The starting design was a 126-residue nanobody (VHH), modelled against the strands and neighbouring loops of a bacterial ArsR family transcriptional regulator. All the structures here were computed, and the binding outcomes were predicted from them rather than measured.

Target sequence: MRFDELIHQPTRLRIMAYLRGLGTEAQVEFGTLQKALELTEGNLSRHLSKLEEAGYVAIEKGYSGKRPRTWIRLTGTGADAFDRHLAALEALAQQARSQRAPTENRSREETHEDR

Starting nanobody: EVQLLESGGGLVQAGDSLRLSCAASGRTFKNYFMGWFRQAPGKEREFVAAINWNGRRTYYADSVKGRFTISRDNAKNTVYLQMNSLKPEDTAIYYCAAGRDSAIVSFRDEESYNYWGQGTQVTVSS

Here is the predicted structure of the unmutated complex.
Amino acid sequence: MRFDELIHQPTRLRIMAYLRGLGTEAQVEFGTLQKALELTEGNLSRHLSKLEEAGYVAIEKGYSGKRPRTWIRLTGTGADAFDRHLAALEALAQQARSQRAPTENRSREETHEDR
Amino acid sequence: EVQLLESGGGLVQAGDSLRLSCAASGRTFKNYFMGWFRQAPGKEREFVAAINWNGRRTYYADSVKGRFTISRDNAKNTVYLQMNSLKPEDTAIYYCAAGRDSAIVSFRDEESYNYWGQGTQVTVSS
């Protein structure tokens, strides 16, 4: 299992996790995402640009009331990449738990490694 | 506000096509994302298709993918549902819906849509 270096950055990890919770058929307004993650406008904008370049998010124009607004959506590619990254994190966590508390389980059997 | 009126429903045979229209009046149509839902007798209303403000993103229920196409004409304030290869299970009242003013939009969820038409009946005989 390999970590996704783009997703593993703490701020981008939080962005991707939030969007994954909404699903690929939902979208969130920029200011709402900013508030939810407690990010500055510039910080959020920079990280979204990097995620968009990788094809993990889409940035779309839309409306909230009469005002034009920027909307952020998780792509299918982004959802797949996040799910793979989460699986890698889960595997690492399981490895650490097996090493700390080897009781009924063999620790090596609970560890998944690239071969 | 916006008022929505569906048309184009009717009785057809399995395998036929129908095109539903939904005319919007009142406010600027381009400000709304649009959806089609349907309700068969004795069942809960279910999602059929949705389209975003500019028509570049569309969403479909799995049961209609490849057979139905949603589109919009912002100049005519109209959203369409082209229904091909109709099956008896497509028999339902079809509702047009419009939404805006949400901080988070889930295109499949009825709760994202603020305005609803009265519905048009589609009946598909075998």

Residues are numbered sequentially along each chain, not by an antibody scheme. The binder's CDR3 lay alongside a target strand, with Ala103, Val105 and Phe107 making backbone hydrogen bonds to the target's Glu29, Gln27 and Glu25, respectively. Binder Ile104 rested on target Leu22 and Val28, and binder Arg108 formed a salt bridge with Glu25. From CDR2, Trp53 lay against the target's Gln27, Gly62 and Trp71, Tyr59 met Glu25, and Arg57 sat close to the like-charged Arg73.

Introduced into the binder's CDR2, Y59K gave a predicted affinity that was compromised relative to the start. The tyrosine had rested against target Glu25, but with lysine the nanobody could not be placed reliably. A positive charge beside a glutamate looks attractive on paper, yet a flexible lysine may have been a poor substitute for the ring's packing surface.

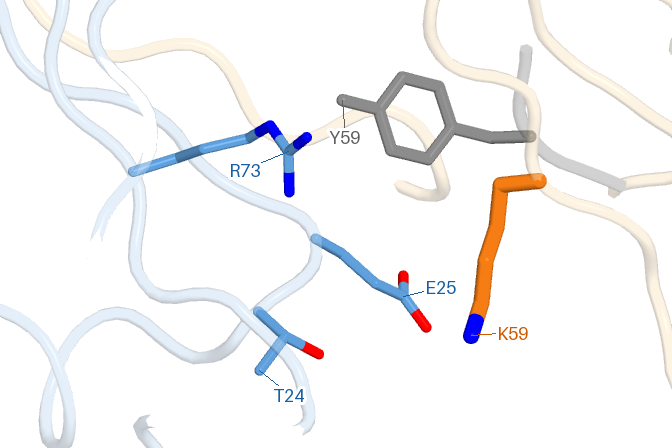
Y59K near target Thr24, Glu25 and Arg73, with the old side chain in gray, the new one in orange and target residues in blue. Here and below, any dashes link polar atoms that lie close in one sampled model; the discussion ignores those that don't recur across predictions.

F107W in CDR3, when compared with the starting design, produced looser predicted binding. Phe107 had bonded to the backbone of target Glu25 while leaning on Gln27, and the tryptophan candidate had no dependable binding geometry. The larger ring may have been hard to accommodate where the backbones met.

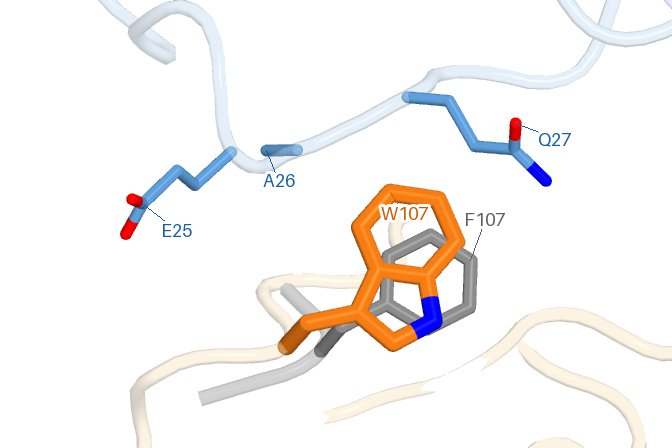
F107W beside target Glu25, Ala26 and Gln27.

I'd call I104L a predicted loser for binding, again relative to the start. Ile104 had covered the hydrophobic side chains of target Leu22 and Val28, whereas leucine yielded no trustworthy model of the complex. These isomers branch at different carbons, which suggested that shape mattered here as well as hydrophobicity. The starting design stayed in place.

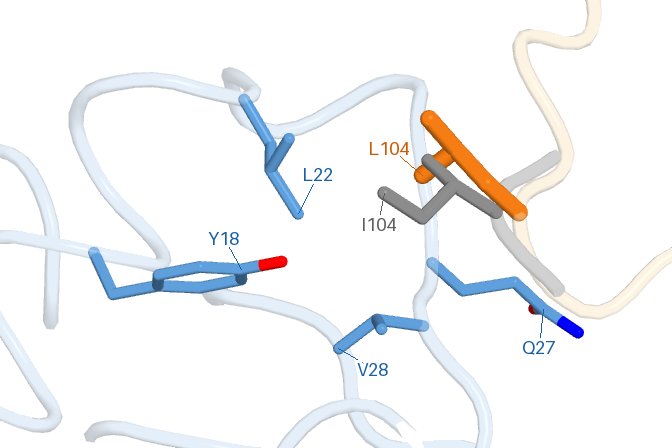
I104L among target Tyr18, Leu22, Gln27 and Val28.

The note on A103Q read: probably a better binder. Like alanine, the glutamine paired its backbone with target Glu29 and touched Thr32 in a target helix. A longer polar side chain offers more surface, but the unchanged contacts did not explain the gain. This candidate became the best design so far, and A103Q was carried forward.

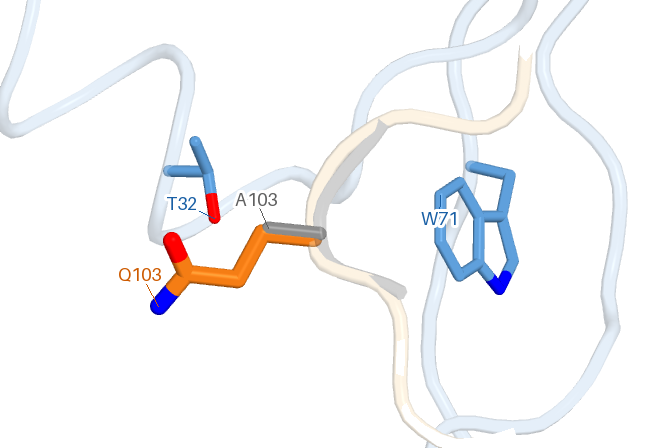
A103Q with target Thr32 and Trp71.

For F33P, added to that design, the predicted binding verdict was unfavorable. Neither residue at this CDR1 position touched the target consistently, but other contacts shifted. Binder Trp53 lost its contact with target Tyr63, binder Asp101 traded a hydrogen bond to the Gly65 backbone for one to Ser64, and binder Ile104 reached Thr32. Proline restricts the backbone and may have disturbed the loops indirectly. The change was dropped.

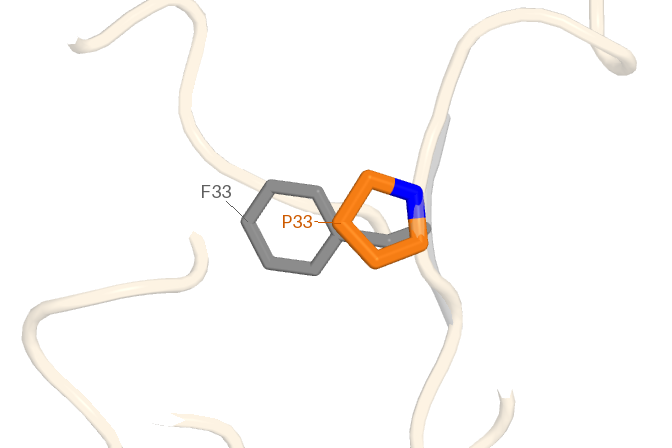
F33P in the binder, with no target residue close enough to be drawn.

With V105T engineered into the best design so far, the target was predicted to find it a far looser partner. Val105 had paired with the backbone of target Gln27 and lain against Trp71; the threonine candidate found no convincing placement. Threonine has nearly the shape of valine, so the likely cost was putting a hydroxyl where a methyl group had suited the surroundings.

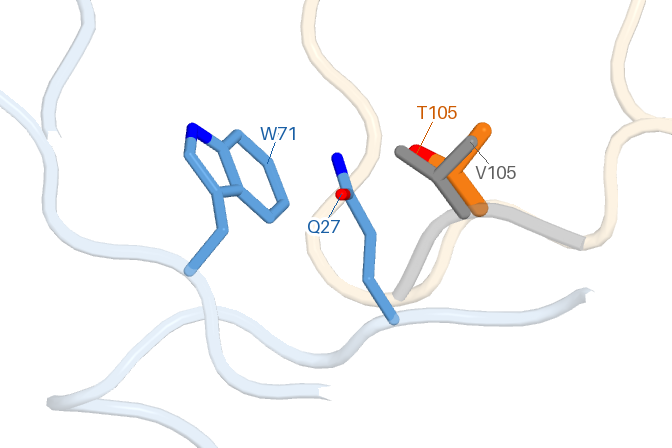
V105T next to target Gln27 and Trp71.

Introduced into the A103Q binder, S106F gave an improved predicted affinity. Serine had only grazed target Glu25 and Ala26, whereas phenylalanine settled onto Leu22 and Ala26, plausibly covering nonpolar surface that had gone unused. Nearby, binder Ile104 gained contact with target Thr32, and binder Val105 shifted from Trp71 to Gln27. The binder also gave up the Trp53 contact with target Tyr63 and the Asp101 hydrogen bond to Gly65. A103Q+S106F became the best design so far.

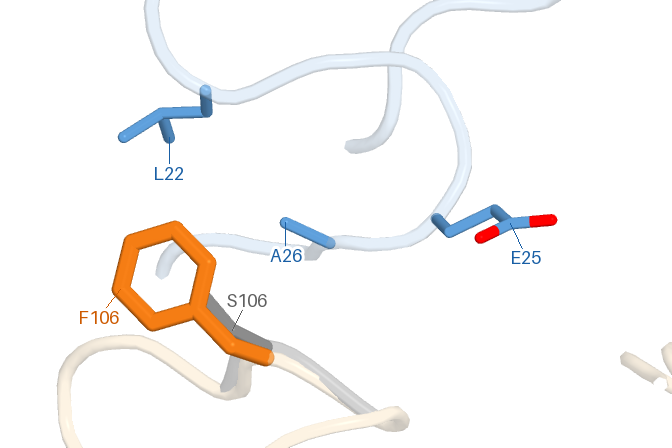
S106F beside target Leu22, Glu25 and Ala26.

F107W, retried on this new background and compared with it, produced looser modelled binding. This time the contacts could be read. Tryptophan kept the backbone bond to target Glu25 and the contact with Gln27, and added packing against Glu25, while binder Asn52 gained a hydrogen bond to target Glu60. Those additions did not account for the decline, a reminder that more contacts need not mean a better design. Phe107 stayed.

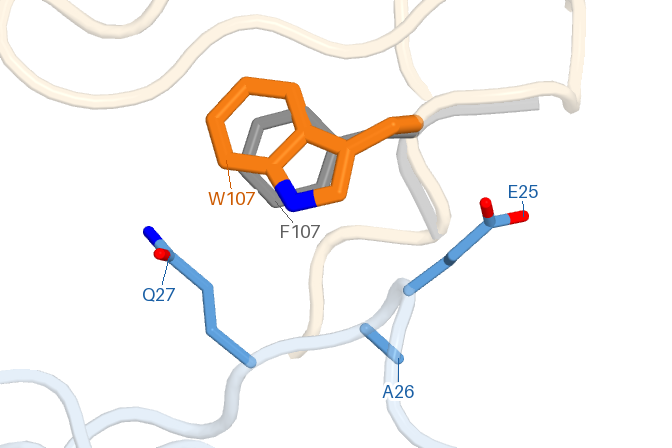
F107W on the A103Q+S106F background, with target Glu25, Ala26 and Gln27.

I'd call F106H neutral for predicted binding. Histidine lay against target Leu22 and Ala26 just as phenylalanine had, suggesting that a flat ring covering this patch mattered more than strong hydrophobicity. With no clear advantage to the change, Phe106 was retained.

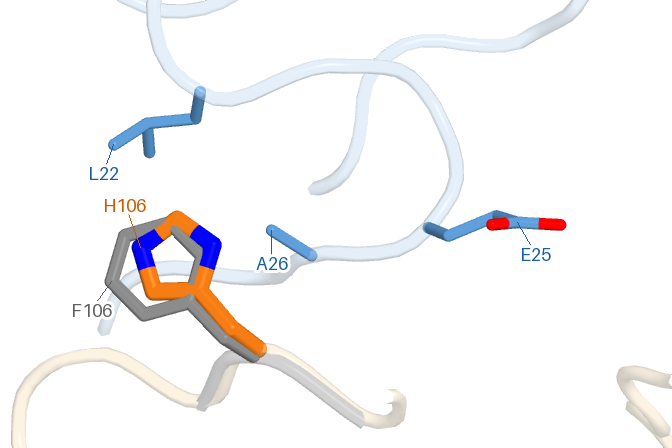
F106H with target Leu22, Glu25 and Ala26.

The note on Q103N read: probably a much worse binder than the best design so far. Gln103 had held the backbone pairing with target Glu29 and the contact with Thr32, but asparagine left the binder's position uncertain. Shortening alone was an unlikely cause, since alanine had made both contacts. An amide held closer to the main chain may instead have interfered with the backbone pairing.

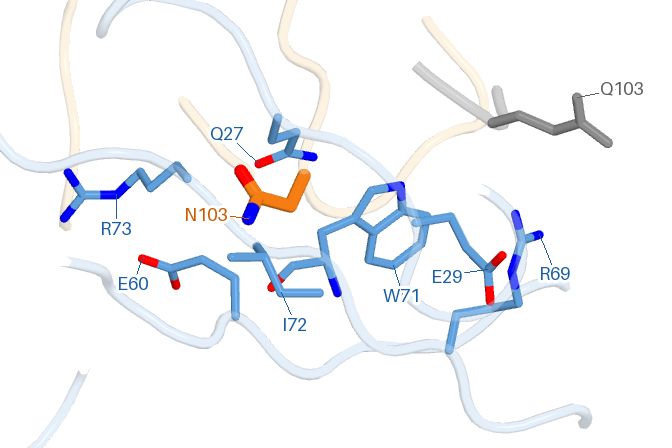
Q103N laid onto the earlier design's pose, near target residues including Gln27, Glu29, Glu60 and Trp71.

For R108Q, the computed binding verdict was strongly unfavorable. Arginine had both lain against target Glu25 and formed a salt bridge with it, and no reliable complex emerged with glutamine. A shorter, neutral side chain can donate hydrogen bonds but cannot supply the opposing charge, which was probably the important loss.

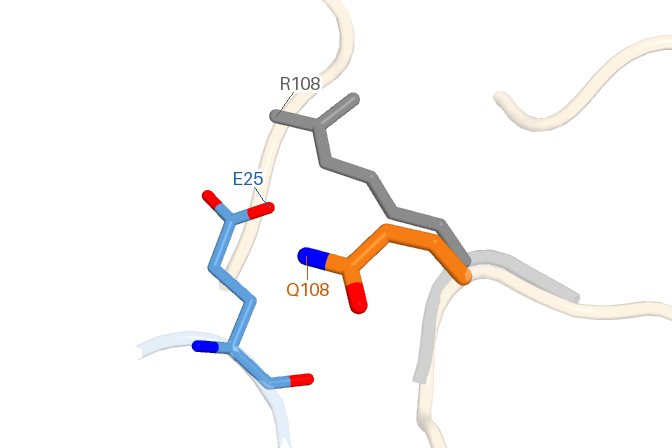
R108Q laid onto the earlier design's pose, beside target Glu25.

With R108W engineered in instead, the target was expected to find the binder a far looser partner than the best design so far. Tryptophan still touched target Glu25, and binder Asn54 gained a hydrogen bond to target Glu60, but the salt bridge was gone. Together with the glutamine candidate, this suggested that neither bulk nor polarity could replace the positive charge. Arg108 was kept.

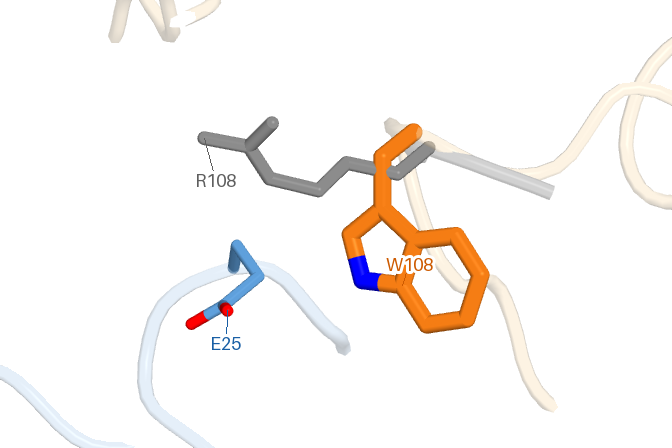
R108W beside target Glu25.

Introduced into the A103Q+S106F binder, I104L gave a compromised predicted affinity, as it had in the starting design. Isoleucine had reached target Leu22, Val28 and Thr32. Leucine kept Leu22 and Val28 but lost Thr32, and the neighbouring binder Gln103 lost its contact with Thr32 too. Moving the branch point seemed to alter how this part of CDR3 sat against the helix.

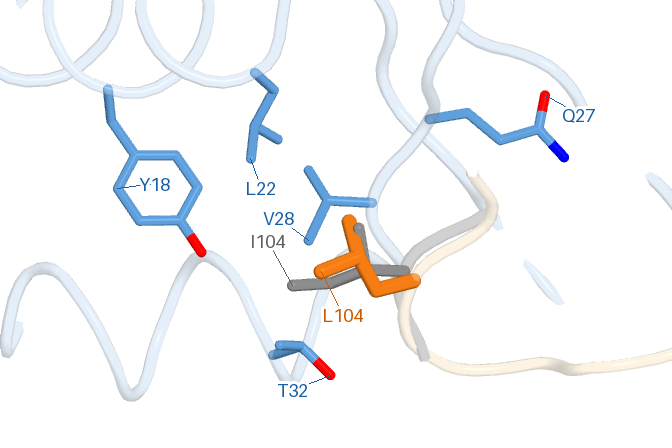
I104L among target Tyr18, Leu22, Gln27, Val28 and Thr32.

V105R, when compared with the best design so far, produced much looser predicted binding. Valine had rested on target Gln27 and bonded to its backbone, while the arginine candidate could not be positioned with any certainty. Both a small polar residue and a long charged one had now fared badly, pointing to a preference for a compact nonpolar side chain.

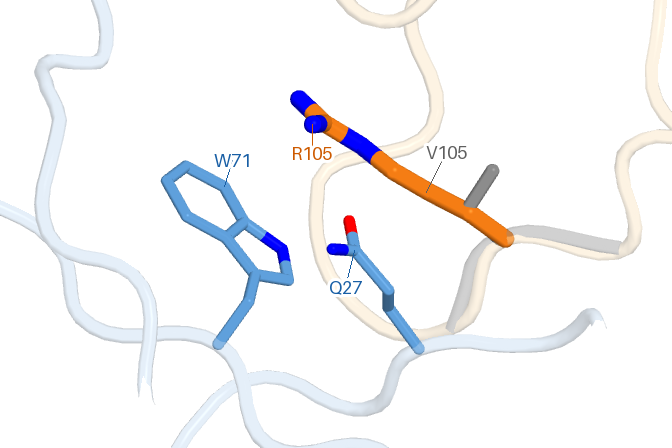
V105R with target Gln27 and Trp71.

I'd call Y59I a predicted winner over A103Q+S106F, and by a large margin. Isoleucine lay against target Glu25 as tyrosine had, so the differences appeared elsewhere. Binder Asn54 gained a hydrogen bond to target Glu60 and binder Arg57 gained one to the Thr24 backbone, while binder Ile104 lost Thr32. A compact hydrophobic residue may have let CDR2 settle in a way that neither bulky tyrosine nor flexible, charged lysine allowed. The change was kept.

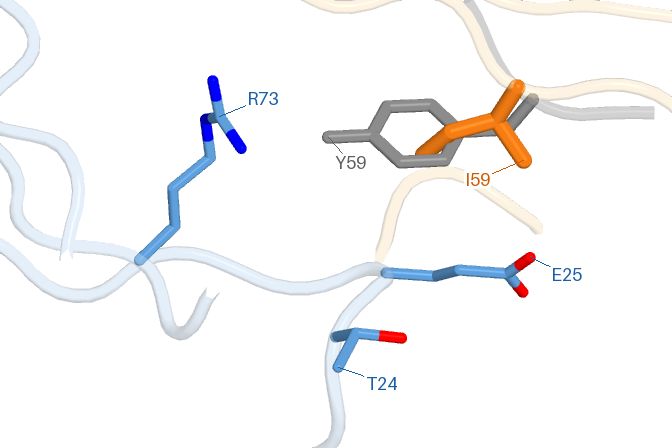
Y59I near target Thr24, Glu25 and Arg73.

The best design overall was Y59I+A103Q+S106F. It was predicted to bind far better than the start, and its interface was modelled with confidence.

Final nanobody: EVQLLESGGGLVQAGDSLRLSCAASGRTFKNYFMGWFRQAPGKEREFVAAINWNGRRTIYADSVKGRFTISRDNAKNTVYLQMNSLKPEDTAIYYCAAGRDSQIVFFRDEESYNYWGQGTQVTVSS

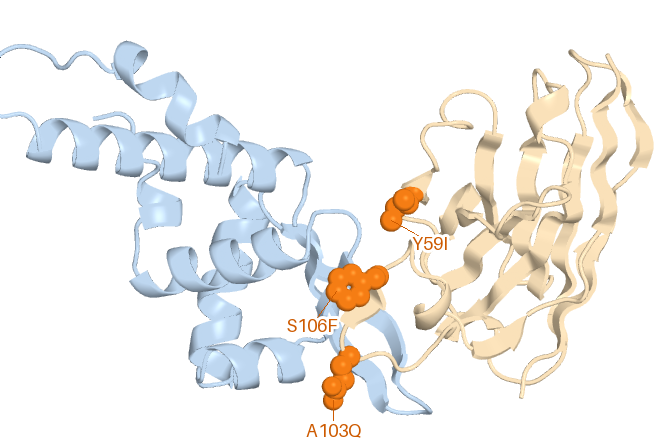
The whole final complex, with the target in pale blue, the binder in pale orange and the side chains changed by Y59I+A103Q+S106F as orange spheres.

Taken together, the predictions favored a binder whose CDR3 paired its backbone with target Glu25, Gln27 and Glu29 and carried closely fitting side chains. Along that binder loop, they favored glutamine at 103, isoleucine at 104 against target Leu22 and Val28, and compact, nonpolar valine at 105. Position 106 did best with a ring, phenylalanine or histidine, over target Leu22 and Ala26. Position 107 preferred phenylalanine, and 108 a positively charged arginine facing target Glu25. In CDR2, isoleucine was favored at 59. Binder Trp53 packed on target Lys61, Gly62 and Trp71, and binder Asn52, Asn54 and Arg57 supplied hydrogen bonds, though none of these was tested by a change.

The predictions argued against lysine at binder position 59, proline at 33, asparagine at 103, leucine at 104 and tryptophan at 107. They also argued strongly against making 105 polar or charged, and against giving up the salt bridge at 108.